# An antibody Fv against a BrnT family toxin

The target is a BrnT family toxin from an Acidobacteriota bacterium, and the chain shown may be a single domain of the protein.

Target sequence: MKDVVWNSLKNRSNNSKHGIFFEEASEVFFDLLSLTVTDDKHSWEEKRFITIEETSHGKLIVVFHLETESEIRIFSARKPTKSERLNYEER

Starting antibody Fv: VH: QVQLQQPGAELVKPGASVKVSCKASGYTSTIAMFYWVKQRPGQGLEWIGRIFTLGDSVNYNQKFKGKATLTVDKSSSTAYMQLSSLTSEDSAVYYCAIQLAPLMQGDVYWGQGTSVTVSS VL: DIVMTQSQKFMSTSVGDRVSVTCKASQNVRNKLAWYQQKPGQSPKALIYSVSNRLSGVPDRFTGSGSGTDFTLTISNVQSEDLAEYFCQQSSRGKITFGAGTKLELK

A model of the two together, with the target as the first chain:
Amino acid sequence: MKDVVWNSLKNRSNNSKHGIFFEEASEVFFDLLSLTVTDDKHSWEEKRFITIEETSHGKLIVVFHLETESEIRIFSARKPTKSERLNYEER
Amino acid sequence: QVQLQQPGAELVKPGASVKVSCKASGYTSTIAMFYWVKQRPGQGLEWIGRIFTLGDSVNYNQKFKGKATLTVDKSSSTAYMQLSSLTSEDSAVYYCAIQLAPLMQGDVYWGQGTSVTVSS
Amino acid sequence: DIVMTQSQKFMSTSVGDRVSVTCKASQNVRNKLAWYQQKPGQSPKALIYSVSNRLSGVPDRFTGSGSGTDFTLTISNVQSEDLAEYFCQQSSRGKITFGAGTKLELK
């Protein structure tokens, strides 16, 4: 069982930049039956993941996070690009 | 082990309101998603809404907007569903369910249900 | 609104048989499809999530398949404890919809 955590300053900054609070972003990790797909698109010195999923209201968002055995740490969230939305829709 | 405790039954009068509790226990405190489902006798399952324990995020089935109000008390790990302006159509078993662990979609736990009876 | 149709309300079977319960969505549900079992007087129990992933403790005789709009729960080697009602459920686009259910009965 993992906790979802974040830096409070980054949370406020992310809302200013992208209109998304990490509270909303964290919803993508909690869905009764949703499938979460994650990719590591960063260096092997630090494992970073990208999750593209719907919130509980069906809003599609892209969430950037780190993972340990006990935590999921959100550090960025934004709306998908057109290409990202199309790739999600073909899943 | 994770458990959800709901009252077994509620007998209520038409036009009144009822608040059904769902107390979660048997785990360490974490962020959670609570779900509410209605089942009338001999009928299928109907989603009412879901509430995330962080922020103001409540998502209702449109059919239940104005009928159901979902809240959560994080300090007691208790979710509540209030049904207003009760009619005989609201007589049903109401289930709560909880998802506790992110990325492990199979960790969903159900309460035993609350039988709400609206009698004239 | 996404409608989930289980065309058979009842299915008769015998212990040891193979039975398939079908579910059709009115729109693509992007593999956000689950199967539930419910016995009389009990709460629903999730069996399968994301089309084909069994939950912990669910016997491997339960298998899920399908994609897009057409989904199947297959029970191989049916046991007496499998006699129950089975519901499909979708969760795409921020909404949750259940099928009307299929009751599995002993011949």

The site centres on a largely hydrophobic stretch containing Phe29, Phe30, Leu32, Leu33 and Leu35. Around it lie the N-terminal segment, Met1 to Val4, and an acidic border that includes Glu27, Asp31, Glu53, Glu54 and Glu89. Antibody residues carry the prefix H: or L: for the heavy or light chain and are numbered sequentially along each chain; target residues have no prefix. All structures and outcomes here are predicted, and none has been measured.

Mutant 1. H:S29R/H:L103E/L:S92H alters three loops of the starting design. H:Leu103 in CDR-H3 rests against Ile72, while H:Ser29 in CDR-H1 and L:Ser92 in CDR-L3 only graze Asp3 and Glu54, respectively. The mutant scores below the start and cannot be placed reliably on the target. Putting a carboxylate at a hydrophobic contact may contribute, but the mutations cannot be judged separately.

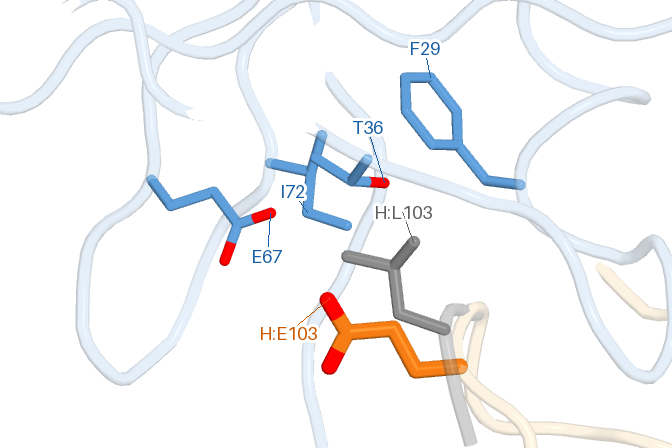
H:L103E with Phe29, Thr36, Glu67 and Ile72, showing the old side chain in gray, the new one in orange and target residues in blue. Here and below, any dashes link polar atoms that lie close in one sampled model; some don't hold up in repeat predictions, and the text doesn't count them.

Mutant 2. In H:Y35T/H:R50W/H:L100K, the outgoing H:Tyr35 hydrogen-bonds to the Leu32 backbone, H:Arg50 in CDR-H2 pairs with Asp31 and bonds to the Ser56 backbone, and H:Leu100 touches Met1. The combination is predicted to be strongly deleterious. No dependable binding geometry emerges, plausibly because polar anchors and hydrophobic packing are disturbed together.

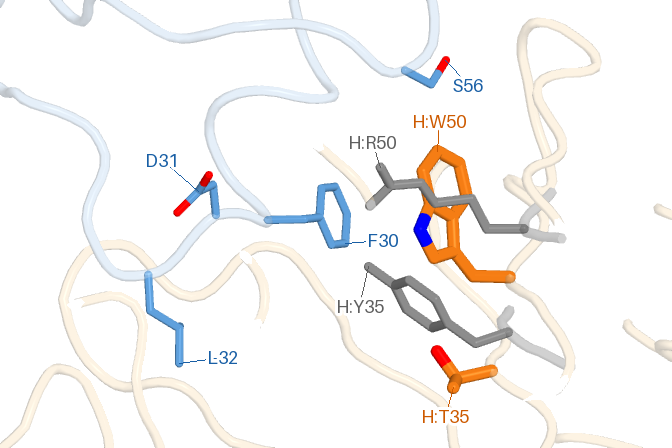
H:R50W and H:Y35T with Phe30, Asp31, Leu32 and Ser56.

Mutant 3. L:Y49M replaces a framework tyrosine that brushes Leu33. The mutation is predicted to be neutral and is not kept. Methionine finds no lasting contact, and the bond from H:Tyr35 to Leu32 and the salt bridge from H:Arg50 to Asp31 disappear. New contacts from H:Gln99 to the Phe30 backbone and from L:Ser50 to Leu33 may compensate.

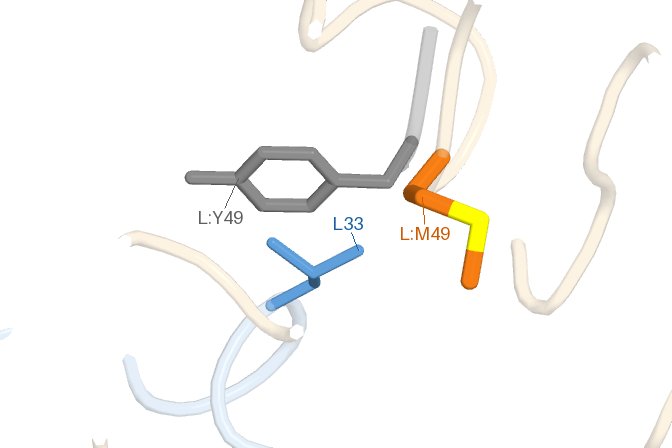
L:Y49M beside Leu33.

Mutant 4. H:Y27T/H:L100R/H:P102T changes residues facing the target's N-terminus. H:Leu100 contacts Met1, as H:Tyr27 does marginally, and H:Pro102 nestles among Lys2, Phe29, Phe30 and Ile72. This mutant scores far below the running best, and its position on the target is uncertain. More polar side chains probably suit this mostly nonpolar patch poorly, though no single mutation can be blamed.

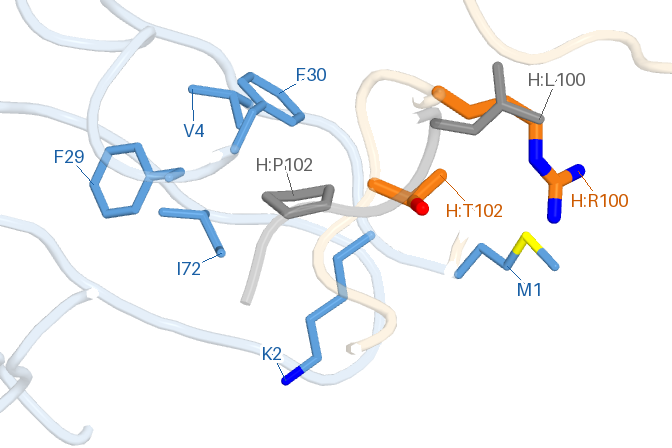
H:P102T and H:L100R with Met1, Lys2, Phe29, Phe30 and Ile72.

Mutant 5. L:A34M lengthens a CDR-L1 side chain that sits against Leu33. Predicted binding is essentially unchanged, so alanine stays. The methionine only skims Leu32; elsewhere, L:Arg30 gains hydrogen bonds to Tyr88 and Arg91 while H:Arg50 loses its pairing with Asp31. The added bulk appears to supply no useful packing.

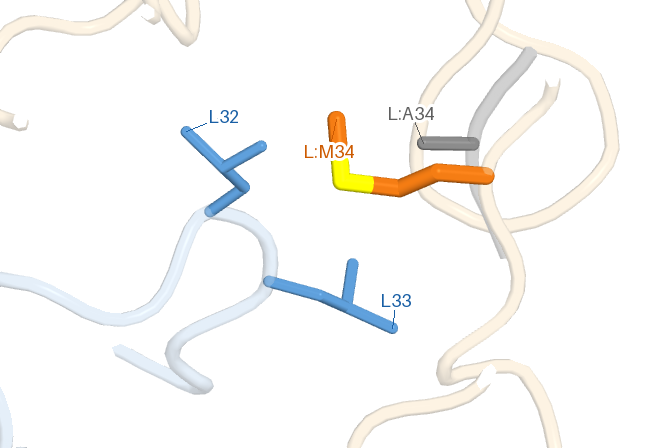
L:A34M near Leu32 and Leu33.

Mutant 6. H:I31Q puts an amide in CDR-H1, where isoleucine lies against Val4 and Phe30. The mutant outperforms the start in silico and becomes the running best. Glutamine preserves those contacts, reaches Asp3 and hydrogen-bonds to the Val4 backbone, while H:Ser29 settles against Met1. The likely advantage is that its methylenes still pack while its tip satisfies a backbone group on the target's strand.

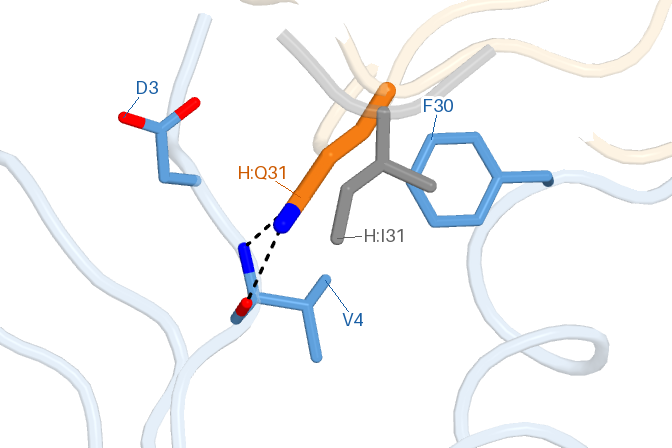
H:I31Q with Asp3, Val4 and Phe30.

Mutant 7. H:F52S removes a CDR-H2 ring that spans Ser26, Glu27 and Phe30 on a target helix. The mutation is predicted to destabilize the complex. Serine makes no persistent contact, and H:Gln31 loses touch with Phe30, although H:Leu54 now reaches it. A small hydroxyl side chain seems unable to replace the ring's broad cover of the helix.

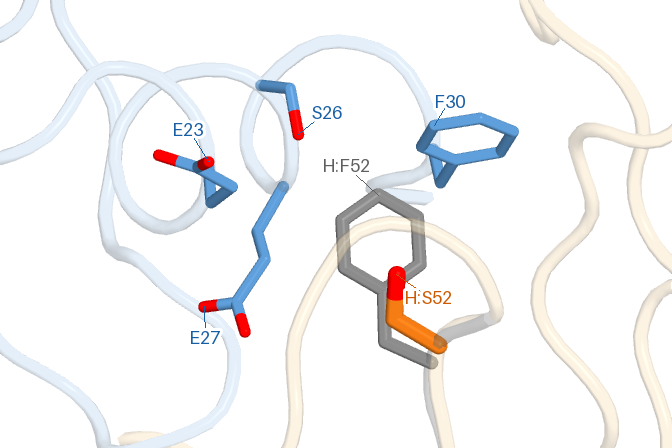
H:F52S facing Glu23, Ser26, Glu27 and Phe30.

Mutant 8. L:N31T exchanges small polar residues at a CDR-L1 position in glancing contact with Arg91. It scores level with the running best and is set aside. Threonine does not hold on to the target, and L:Lys32 leaves Ser34, suggesting that these contacts contribute little.

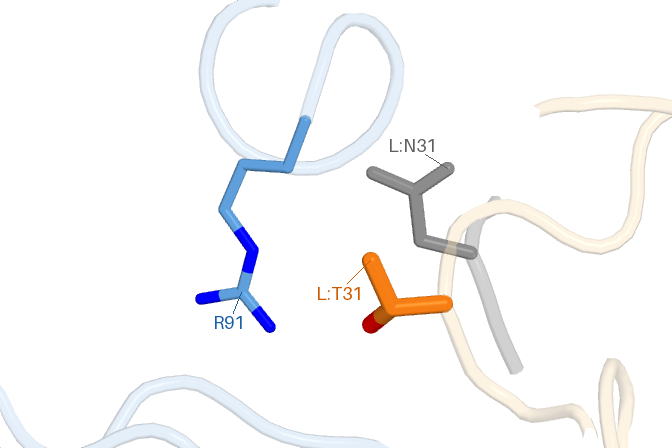
L:N31T beside Arg91.

Mutant 9. H:A101L/H:G106T/L:K32R involves both chains. H:Ala101 touches Phe30 and forms a main-chain hydrogen bond with Lys2, H:Gly106 grazes Leu33, and L:Lys32 contacts Ser34 and forms salt bridges with Glu53 and Glu54. The set is predicted to be neutral and is not adopted. Leucine packs among Lys2, Val4, Phe29, Phe30 and Ile72, threonine brushes Leu32, and arginine pairs with Asp31 and Glu53. The conserved positive charge may explain the tolerance, although gains and losses could also cancel.

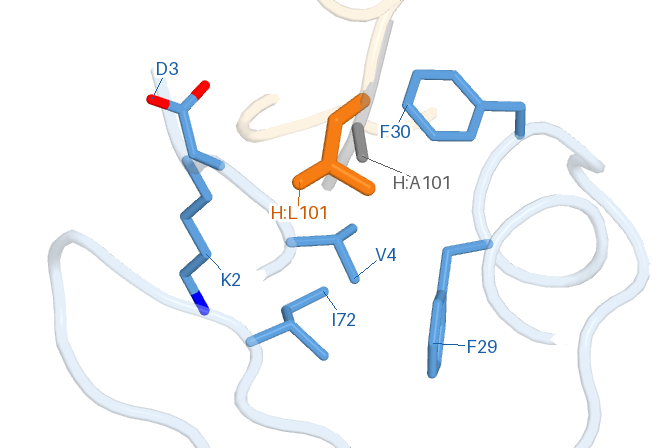
H:A101L with Lys2, Val4, Phe29, Phe30 and Ile72.

Mutant 10. H:M33I introduces a branched side chain in CDR-H1, where methionine contacts Glu27 and Phe30. The result is a poorer predicted binder. Isoleucine retains only Phe30, H:Gln31 loses that same ring, and H:Tyr35 gives up its bonds to the Phe30 and Leu32 backbone. Methionine's reach and flexibility may let its neighbours fit in a way that a β-branched residue does not.

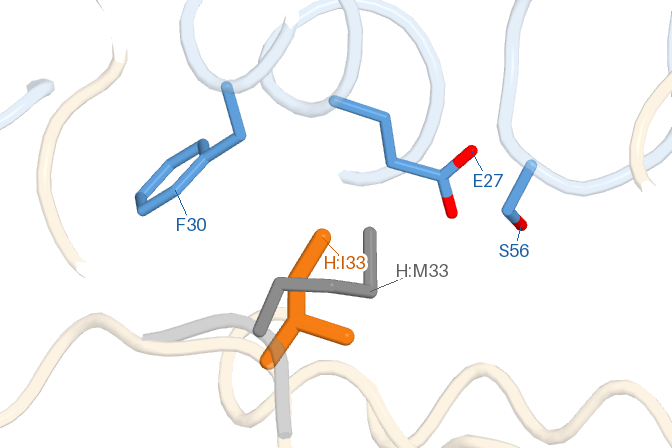
H:M33I with Glu27, Phe30 and Ser56.

Mutant 11. L:N31W places a large aromatic group where asparagine just reaches Arg91. The predicted effect is negligible, and asparagine is retained. Tryptophan does lie against Tyr88 and Arg91, while H:Ser29 loses Met1. Since threonine is also neutral here, this peripheral position appears insensitive to side-chain size.

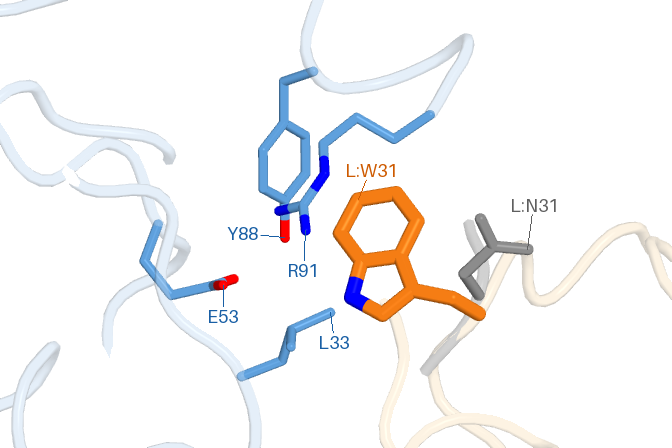
L:N31W with Leu33, Glu53, Tyr88 and Arg91.

Mutant 12. L:S92D substitutes aspartate for the CDR-L3 serine that lightly touches Glu54. This mutant underperforms the running best in silico. The new carboxylate sits close to that of Glu54, and H:Arg50 loses its bond to Ser56. Charge repulsion is the probable cause, illustrating how even a marginal contact position can restrict the choice of residue.

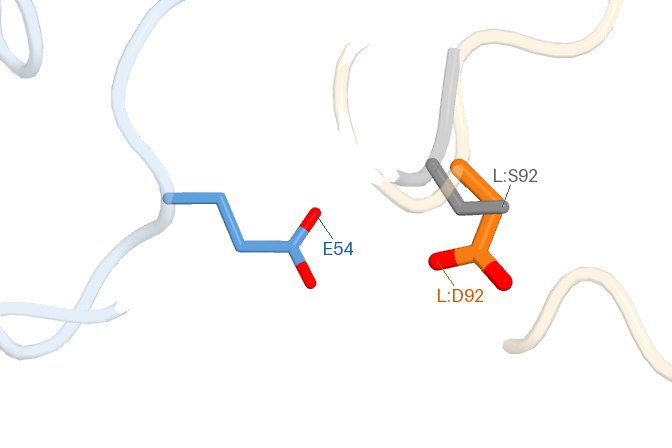
L:S92D beside Glu54.

Mutant 13. H:S29Y/H:F52I/H:S57H modifies CDR-H1 and CDR-H2. H:Ser29 contacts Met1 and hydrogen-bonds to Asp3, H:Phe52 covers Ser26, Glu27 and Phe30, and H:Ser57 bonds to Glu27. Together the mutations are predicted to destabilize the complex greatly. The antibody shifts on the target: tyrosine keeps Met1 without the Asp3 bond, isoleucine misses Ser26, and histidine bonds to Glu27 and touches Glu24. Enlarging both serines while trimming the ring may force this rearrangement, but their shares are unresolved.

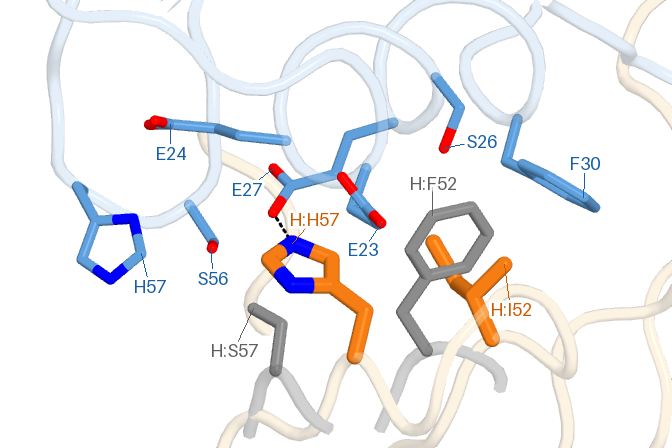
H:S57H and H:F52I with Glu24, Ser26, Glu27 and Phe30.

Mutant 14. L:K32F swaps in an aromatic ring for the CDR-L1 lysine that touches Ser34 and pairs with Glu53 and Glu54. The mutant is a far poorer predicted binder. Phenylalanine finds Leu33, but the salt bridges vanish and the antibody changes position, pulling H:Tyr27 and H:Ser29 off the N-terminal segment. Given the tolerance of arginine in mutant 9, a positive charge here probably helps orient the whole Fv.

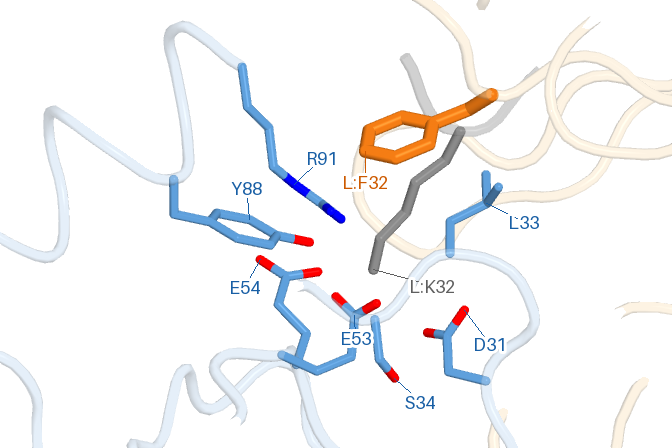
L:K32F with Asp31, Leu33, Ser34, Glu53 and Glu54.

Mutant 15. H:Q99A/H:L100V/H:P102G shrinks three CDR-H3 residues. H:Gln99 lies against Phe30, Asp31 and Leu32, H:Leu100 against Met1, and H:Pro102 against Ile72. The combination is predicted to be beneficial and joins H:I31Q in the running best. Alanine keeps Phe30, valine keeps Met1, and glycine only skirts Met1, Lys2 and Phe29. These contacts do not explain the gain; a slimmer, more flexible loop may seat more easily, but no individual mutation can be credited.

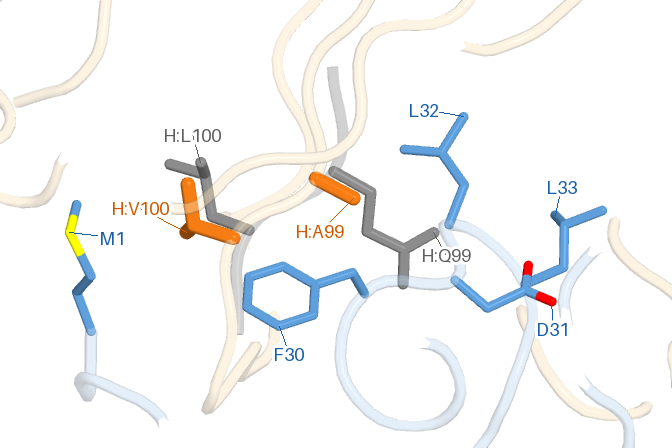
H:Q99A and H:L100V with Met1, Phe30, Asp31 and Leu32.

Mutant 16. H:F52V/H:A99R/L:Y49S replaces the ring over Ser26, Glu27 and Phe30, the alanine beside Phe30, and a framework tyrosine that now rests on Leu35. It scores below the running best. Arginine forms a salt bridge with Asp31, but valine falls short of Ser26, serine merely grazes Leu33, and H:Tyr35 loses its hydrogen bonds to the target backbone. The new ion pair apparently cannot offset the combined losses.

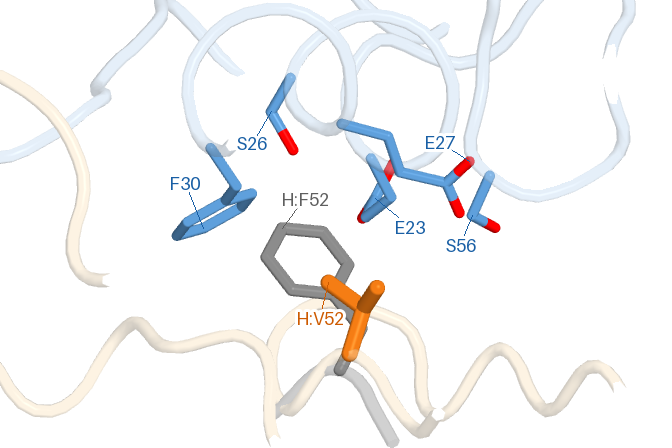
H:F52V with Glu23, Ser26, Glu27 and Phe30.

Mutant 17. H:Q31Y exchanges the glutamine that contacts Asp3, Val4 and Phe30 and bonds to the Val4 backbone. The mutation is predicted to be deleterious. Tyrosine touches only Phe30, and H:Thr30 takes over from H:Ser29 in bonding to Asp3. Both tyrosine and isoleucine lack glutamine's bond to Val4, which supports that bond as the reason for the preference.

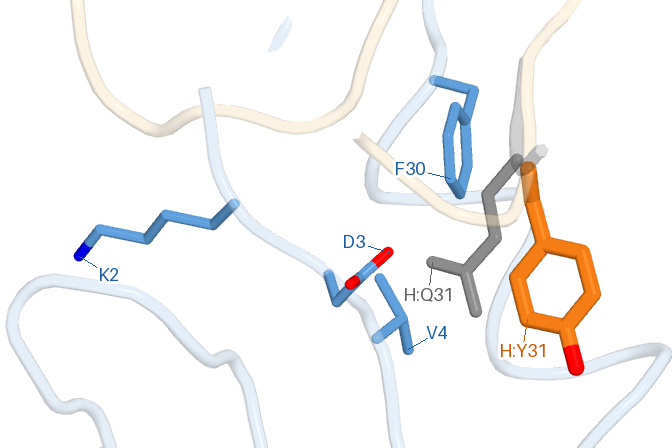
H:Q31Y with Lys2, Asp3, Val4 and Phe30.

Mutant 18. H:R50D/H:F52N/H:G102Q alters the arginine bonded to the Ser56 backbone, the phenylalanine on the target helix, and the glycine near Met1, Lys2 and Phe29. In silico, the mutant underperforms the running best. Asparagine hydrogen-bonds to Glu23 and Glu27, and glutamine makes a main-chain bond with Phe29, but aspartate scarcely reaches Ser56. The new bonds probably do not repay the loss of aromatic packing and a charge reversal near an acidic surface.

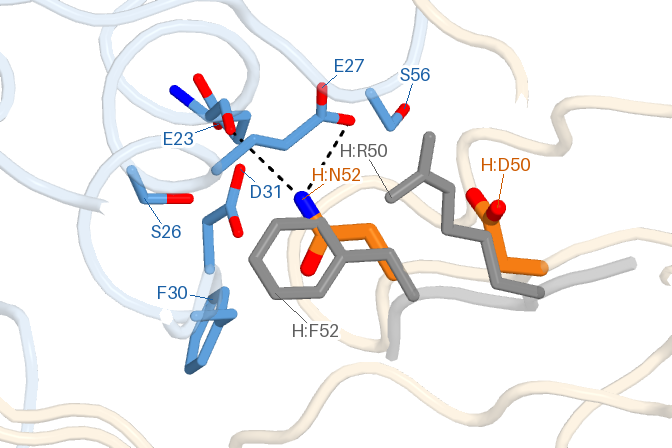
H:F52N and H:R50D with Glu23, Glu27, Phe30, Asp31 and Ser56.

The overall best design is mutant 15, which carries H:I31Q/H:Q99A/H:L100V/H:P102G and the original light chain. It is a far better predicted binder than the start, and its interface is modelled with moderate confidence.

Final antibody Fv: VH: QVQLQQPGAELVKPGASVKVSCKASGYTSTQAMFYWVKQRPGQGLEWIGRIFTLGDSVNYNQKFKGKATLTVDKSSSTAYMQLSSLTSEDSAVYYCAIAVAGLMQGDVYWGQGTSVTVSS VL: DIVMTQSQKFMSTSVGDRVSVTCKASQNVRNKLAWYQQKPGQSPKALIYSVSNRLSGVPDRFTGSGSGTDFTLTISNVQSEDLAEYFCQQSSRGKITFGAGTKLELK

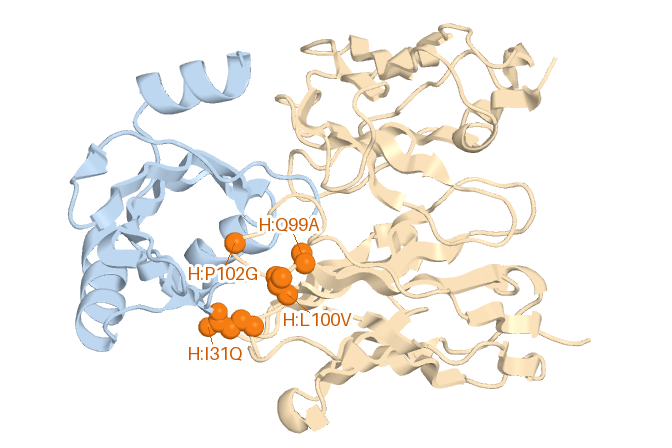
The whole final complex, with the target in pale blue, the antibody in pale orange and the side chains that differ from the start as orange spheres.

The predictions favor a binder that surrounds Phe30 with packing groups and hydrogen-bonds to the nearby target backbone. In this Fv, that means an aromatic ring at H:Phe52, an unbranched hydrophobic chain at H:Met33, and an amide at H:Gln31 that reaches Val4. H:Tyr35 adds bonds to the Phe30 and Leu32 backbone, although the latter is also lost in neutral mutants. In CDR-H3, the compact set of H:Ala99, H:Val100 and H:Gly102 is preferred as a group. On the light chain, the clearest preference is for a positive charge at L:Lys32, facing Asp31, Glu53 and Glu54, with L:Arg30 making further salt bridges nearby.

The predictions disfavor removing the charge of L:Lys32, placing an acid beside Glu54, and reducing the ring at H:Phe52 to a small side chain. Charged replacements in CDR-H3 also warrant caution, although that evidence comes only from combined mutations. Extra bulk at L:Asn31 or L:Ala34 brings no predicted benefit.